# Reading a minibinder's interface with a DUF6314 protein

The starting design is an 80-residue minibinder that sits against a DUF6314 domain-containing protein from Arthrobacter.

Target sequence: MDETAPGSLGVEDPIAFLTGVWWTERRLLDRASGISGTFSGLTTFTPDSDGLAWVEEGTACWPHFQAPASRTYRVSAVGATMIVRFPDQRVLCRLDLRSGQAQDVHGCPLDTYRVAFHIRAADAIEYSWDVTGPAKDHFLSTRLTRLR

Starting binder: MKKYKVKIENLPEEVQNMLKEYKIKGVLELILDEENELNKKIKVKAEENENGKLILKFTITDDDGMTMELEPVEVEAEEI

Co-folded model of the target and the binder:
Amino acid sequence: MDETAPGSLGVEDPIAFLTGVWWTERRLLDRASGISGTFSGLTTFTPDSDGLAWVEEGTACWPHFQAPASRTYRVSAVGATMIVRFPDQRVLCRLDLRSGQAQDVHGCPLDTYRVAFHIRAADAIEYSWDVTGPAKDHFLSTRLTRLR
Amino acid sequence: MKKYKVKIENLPEEVQNMLKEYKIKGVLELILDEENELNKKIKVKAEENENGKLILKFTITDDDGMTMELEPVEVEAEEI
Repeated sequence: MDETAPGSLGVEDPIAFLTGVWWTERRLLDRASGISGTFSGLTTFTPDSDGLAWVEEGTACWPHFQAPASRTYRVSAVGATMIVRFPDQRVLCRLDLRSGQAQDVHGCPLDTYRVAFHIRAADAIEYSWDVTGPAKDHFLSTRLTRLR
Repeated sequence: MKKYKVKIENLPEEVQNMLKEYKIKGVLELILDEENELNKKIKVKAEENENGKLILKFTITDDDGMTMELEPVEVEAEEI
């Protein structure tokens, strides 16, 4: 059970809330190997005809290399529920942001992807992915801080 | 269609370590001017420069769609 701690902000209009540019810090932990990495950069939510383009651009750092890195998702909304899709339109998750906290589970035949998404304030979001499966065991934790 | 053999030991150490982490070792056989899929996560495009060496551009894509593009590397290679 998540704490109903102070610092949760309910959102009725995900598109309007997310739109903008967010500083992004992510920690990546591969639990199978114990190796960790980071990502830092920008997340930009840009409105278009179908919702939002969710674009991440920055630098990924692992103990043995670092590289420019990017990732793109699509966001649409039904009421207060944001629907996140891959660029090929497959649904990744659905997150009802009315309370400011949401969770979902995306199942593949072998792997389980659990997302937790928490709007802490008008300028602060935290979310995580917990991935488990026969060949996967990793945790990604991301913090977004609004820049504009 | 030109093919080249690239010994991984001739690549920069950082690239060798990355390939080792993704369980790729030994020799790469690359088709020039095409995107070569080394495994599900790593692709490399090989282009020839004016000196007859290869410029290799590695791209890593993880399962959640994060794409990492490594700095291009120059390497001497043996035409097959």

The binder's sixth strand pairs with a target strand, with backbone hydrogen bonds from binder Thr67 and Glu69 to target Ser70 and Pro68. Binder Met66, Met68 and Leu70 pack against the target, while the first helix lies over target His64 and Phe65. In a binder loop, Asp63 and Asp64 form salt bridges with target Lys136 and Arg71.

Every structure and outcome here is computed, with nothing measured in a lab. Each variant is compared with the parent, meaning the best design so far, and replacements carry forward only where stated.

## The strand beside target Phe65

Consider binder Leu70 to Ser, where the leucine rests on target Phe65. Does it raise, lower or preserve binding? It lowers predicted binding sharply. The variant cannot be placed reliably on the target, probably because small, polar serine leaves the aromatic ring uncovered.

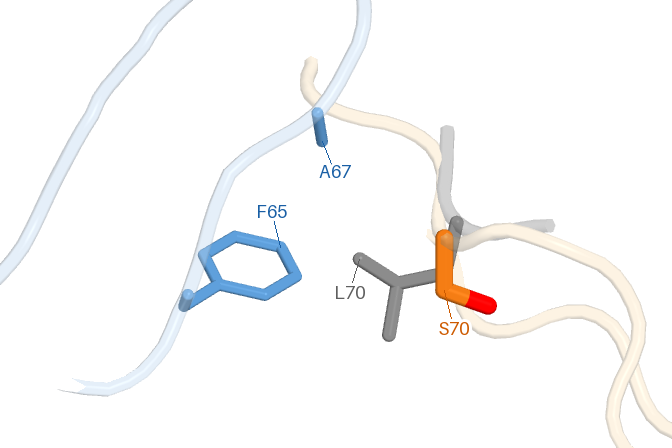
Binder Leu70 to Ser near target Phe65 and Ala67, with the old side chain gray, the new one orange and target residues blue. Each close-up shows one of several predicted models, with close polar atoms joined by dashes; the discussion ignores those that don't recur across predictions.

Is binder Leu70 to Phe, at that same contact with target Phe65, a help, a hindrance or neither? A help, by prediction, and this variant becomes the parent. Phenylalanine keeps that contact and reaches target Ala67, onto which binder Met68 also shifts. A broad ring plausibly covers this nonpolar patch more fully.

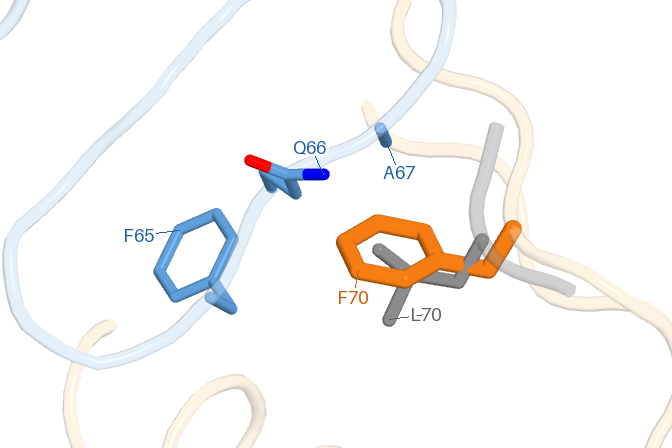
Binder Leu70 to Phe near target Phe65, Gln66 and Ala67.

Binder Phe70 now lies against target Phe65 and Ala67. Does Phe70 to Asp strengthen, weaken or maintain binding? Predicted binding is far weaker, and no trustworthy bound arrangement emerges. Burying a carboxylate against nonpolar groups is costly, which likely compounds the loss of the ring.

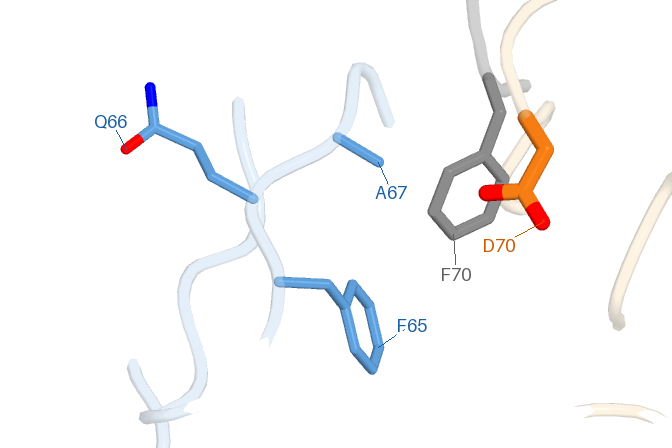
Binder Phe70 to Asp near target Phe65, Gln66 and Ala67.

## Polar positions around the interface

Binder Glu14 touches target Phe65 and hydrogen-bonds to the backbone of target Gln66, while binder Glu69 pairs with target Pro68. What's the verdict on Glu14 to Ser together with Glu69 to Arg? Neutral, with computed binding about the same. Serine only grazes target His64 and Phe65; arginine keeps the backbone pairing and adds a hydrogen bond to target Ser70. Either both replacements are mild or their effects cancel.

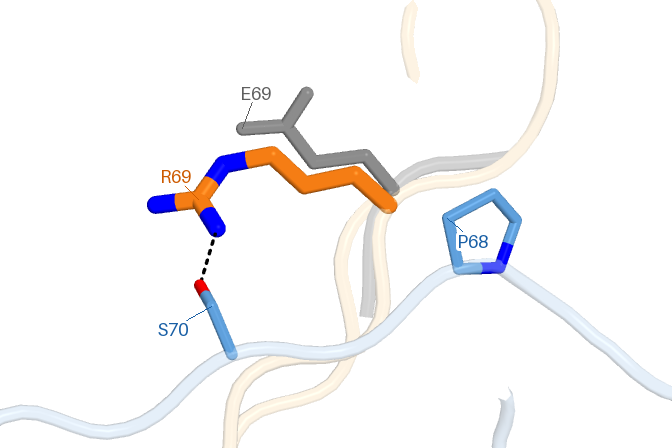
Binder Glu69 to Arg near target Pro68 and Ser70.

Consider binder Asp64 to Gln with Phe70 to Leu. The aspartate makes a salt bridge to target Arg71 and a backbone hydrogen bond to target Tyr73, and the phenylalanine covers target Phe65 and Ala67. Does binding rise, fall or hold? It roughly holds in the prediction. Glutamine loses the salt bridge but keeps the Tyr73 bond and meets target Trp129, while leucine touches only Phe65. Binder Asp63 gains a hydrogen bond to target Tyr113, so new contacts may offset the losses.

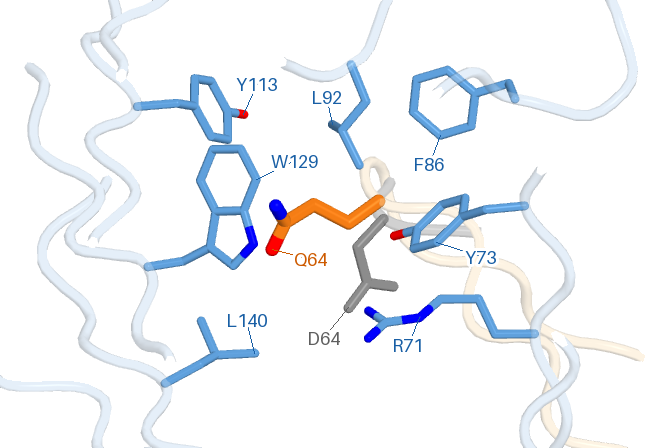
Binder Asp64 to Gln near target Arg71, Tyr73, Tyr113 and Trp129.

Would binder Asp64 to Pro, at the residue linked to target Arg71 and Tyr73, help, hinder or do neither? It is predicted to hinder. Proline retains the Tyr73 bond and touches target Trp129, but the salt bridge goes, and binder Met66 loses contact with target Ser70 and Arg71. The rigid ring may bend the loop enough to disturb the adjoining strand.

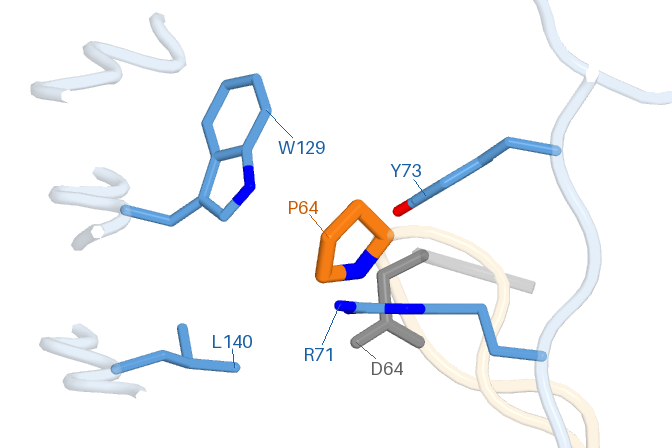
Binder Asp64 to Pro near target Arg71, Tyr73 and Trp129.

## The helix face

In the parent, binder Glu21 leans on target Phe65. Does Glu21 to Tyr raise, lower or preserve binding? It raises predicted binding greatly, and this variant becomes the parent. Tyrosine packs against target Ile35 and Trp62 as well as Phe65. An aromatic ring likely suits this hydrophobic cluster much better than a charged side chain does.

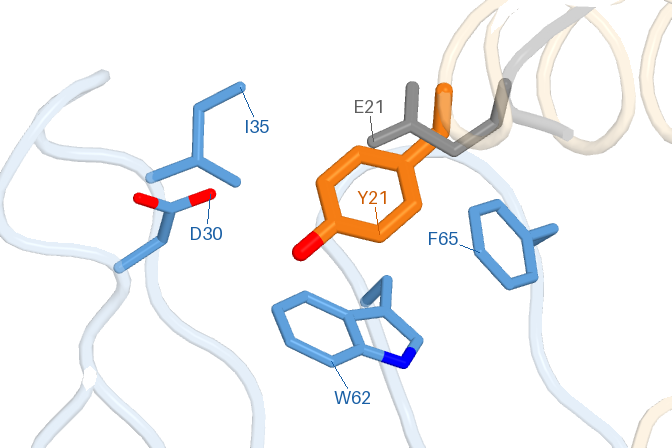
Binder Glu21 to Tyr near target Asp30, Ile35, Trp62 and Phe65.

What's the verdict on binder Glu14 to Arg, given the glutamate's contact with target Phe65 and bond to the target Gln66 backbone? Unfavourable, with weaker modelled binding. Arginine merely brushes Phe65, the Gln66 bond disappears, and binder Tyr22 loses its own contact with Phe65. Since the serine variant also lacked that bond, arginine's length or charge is the likelier problem.

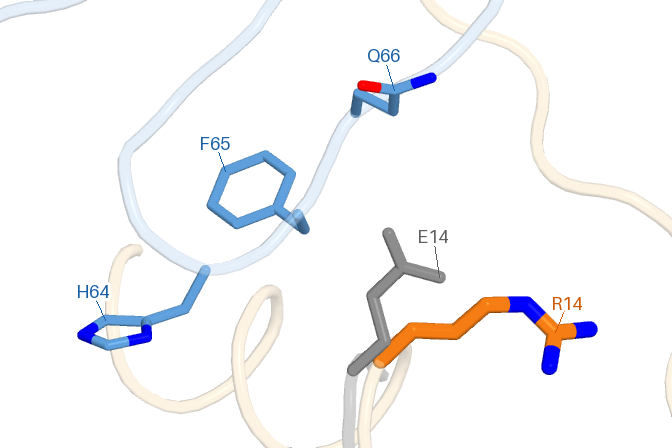
Binder Glu14 to Arg near target His64, Phe65 and Gln66.

Consider binder Glu14 to Trp, again at the side chain meeting target Phe65 and Gln66. Which way does binding go, if it moves at all? The prediction falls steeply. Tryptophan rests on target Ala67 and keeps neither original contact. Its bulk may stop the helix from seating properly, so a large ring is not useful everywhere near this patch.

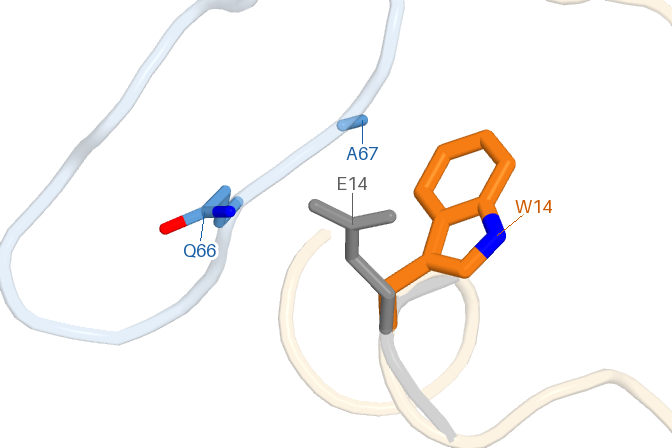
Binder Glu14 to Trp near target Gln66 and Ala67, with the old binder overlaid on the new pose.

## Across helix, loop and strand

Binder Tyr22 contacts target Phe65, and binder Glu69 pairs with target Pro68. Is Tyr22 to Met with Glu69 to Asp a help, a hindrance or neither? A hindrance to predicted binding. Methionine finds no lasting contact with the target, whereas aspartate keeps the backbone pairing. Losing the ring is the likelier cause, though the replacements are not separated.

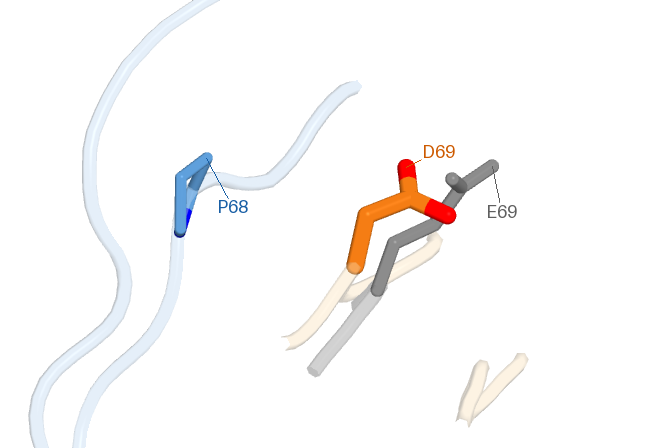
Binder Glu69 to Asp near target Pro68.

Binder Asp64 still engages target Arg71 and Tyr73. Does Asp64 to Gly strengthen, weaken or maintain binding? Computed binding is about the same. Glycine keeps the backbone bond to Tyr73 and cannot make the salt bridge. That charge pair therefore looks dispensable, which suggests that proline's difficulty lies in its constrained backbone.

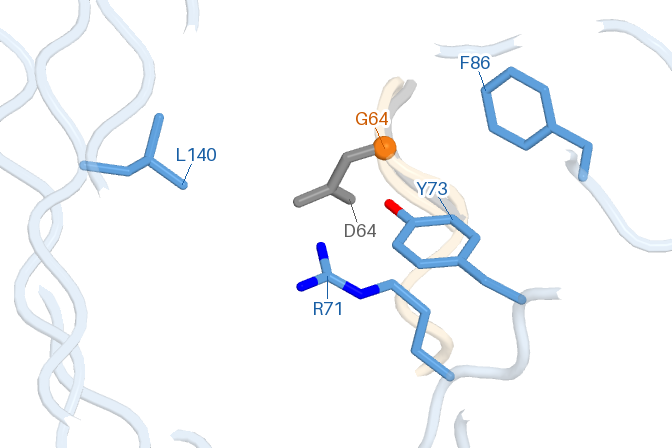
Binder Asp64 to Gly near target Arg71, Tyr73, Phe86 and Leu140.

What's the verdict on binder Tyr21 to Asp, where the ring sits against target Ile35, Trp62 and Phe65? Strongly unfavourable for predicted binding. Aspartate hydrogen-bonds to target His64 but gives up all of that packing. A polar bond apparently cannot repay the loss of so much buried hydrophobic surface.

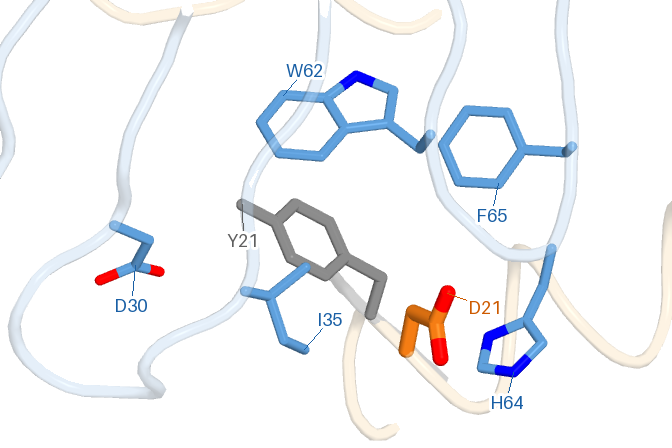
Binder Tyr21 to Asp near target Ile35, Trp62, His64 and Phe65.

Consider binder Tyr21 to Ile with Asp64 to Asn, changing the ring on target Ile35, Trp62 and Phe65 and the partner of target Arg71 and Tyr73. Does binding rise, fall or hold? It falls a long way in the prediction. Isoleucine reaches only Phe65. Asparagine trades the salt bridge for a backbone bond to Arg71, keeps the Tyr73 bond, hydrogen-bonds to target His138 and touches target Leu140. Since position 64 tolerates glycine, isoleucine's short reach is the main suspect, though it is not tested alone.

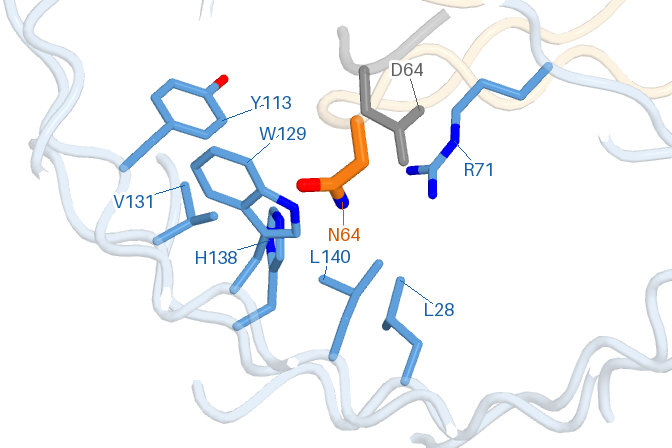
Binder Asp64 to Asn near target Arg71, His138 and Leu140.

## Packing along the paired strand

Is binder Phe70 to Leu on its own, at the contact with target Phe65 and Ala67, a help, a hindrance or neither? A hindrance, by prediction. Leucine keeps Phe65, but it and binder Met68 both miss Ala67, and binder Tyr21 slips off Phe65. The ring seems to support neighbouring contacts too. The earlier neutral result with leucine involved another parent and Asp64 to Gln, either of which could mask this cost.

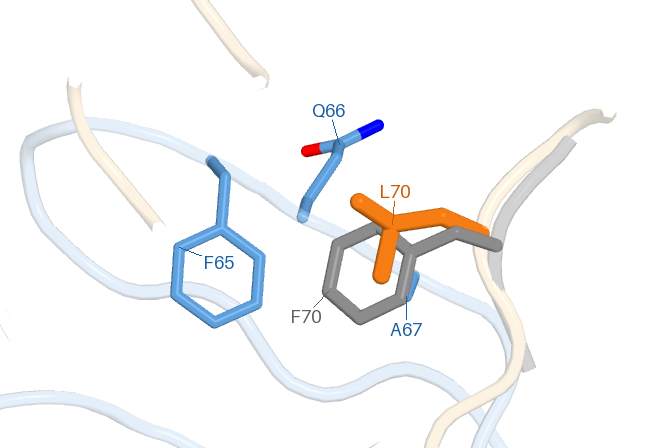
Binder Phe70 to Leu near target Phe65, Gln66 and Ala67.

Binder Tyr22 and Phe70 both press on target Phe65, and Phe70 also covers target Ala67. Does Tyr22 to Met with Phe70 to Met raise, lower or preserve binding? It lowers modelled binding. Met22 makes no consistent contact, Met70 only skims Ala67, and binder Tyr21 loses target Trp62. Flexible chains appear to be poor substitutes for these rings, although the blame cannot be divided between them.

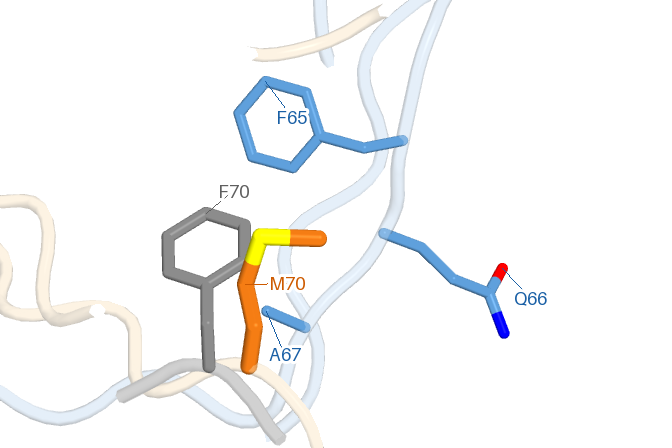
Binder Phe70 to Met near target Phe65, Gln66 and Ala67.

Binder Asn17 touches target His64, and binder Met66 nestles among target Phe39, Ala69, Ser70 and Arg71. What's the verdict on Asn17 to His with Met66 to Leu? Favourable: predicted binding improves, and this variant becomes the parent. Both new residues keep the same partners, so the contacts do not explain the gain. Histidine's ring or leucine's firmer shape may fit better, but neither can be credited alone.

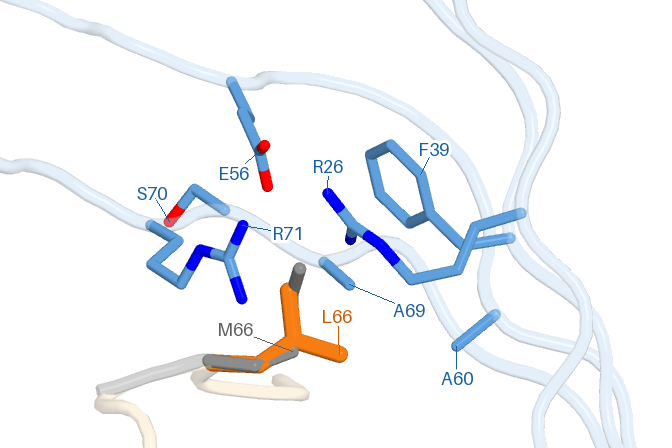
Binder Met66 to Leu near target Phe39, Ala69, Ser70 and Arg71.

Consider binder Glu69 to Asn, at the residue paired with target Pro68. Does it raise, lower or preserve binding? It roughly preserves predicted binding, and the parent stays. The hydrogen bond survives, as it does with arginine and aspartate. Because it joins backbone to backbone, the side chain probably matters little.

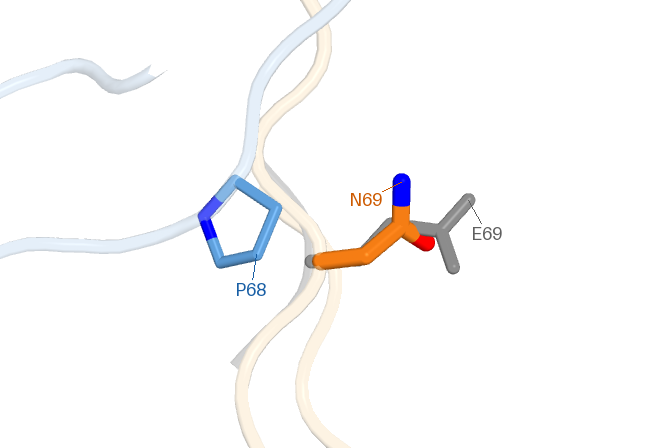
Binder Glu69 to Asn near target Pro68.

## What the target wants

The best design carries Leu70 to Phe, Glu21 to Tyr, Asn17 to His and Met66 to Leu, and is predicted to bind far better than the start, with a confidently modelled interface.

Final binder: MKKYKVKIENLPEEVQHMLKYYKIKGVLELILDEENELNKKIKVKAEENENGKLILKFTITDDDGLTMEFEPVEVEAEEI

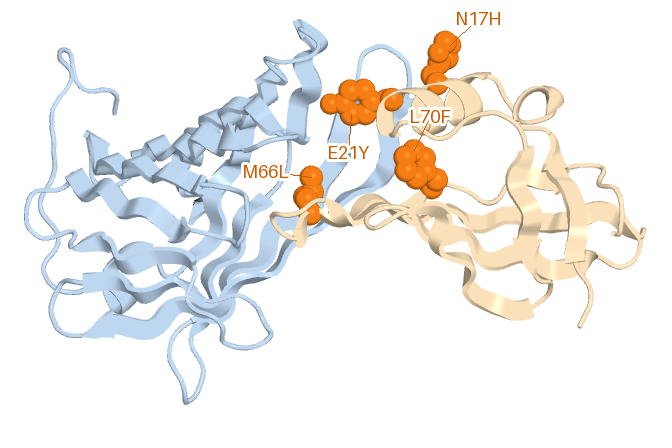
The final complex, with the target pale blue, the binder pale orange and side chains that differ from the start as orange spheres.

The predictions favour surrounding target Phe65 with nonpolar and aromatic side chains. Binder position 21 does best with tyrosine, which spans target Ile35, Trp62 and Phe65 and, in the final model, hydrogen-bonds to target Asp30. Position 70 does best with phenylalanine, which extends to target Ala67. Binder Met18 and Tyr22 add to this cluster, although Tyr22 is only ever replaced alongside another residue.

They also favour keeping the strand pairing through binder positions 67 and 69, flanked by hydrophobic residues at 66 and 68, with Leu66 and His17 supported as a pair. Binder positions 64 and 69 can vary, and the salt bridge to target Arg71 appears optional. The choices they disfavour are small polar or acidic residues at binder positions 21 and 70, proline at 64, and arginine or tryptophan at 14.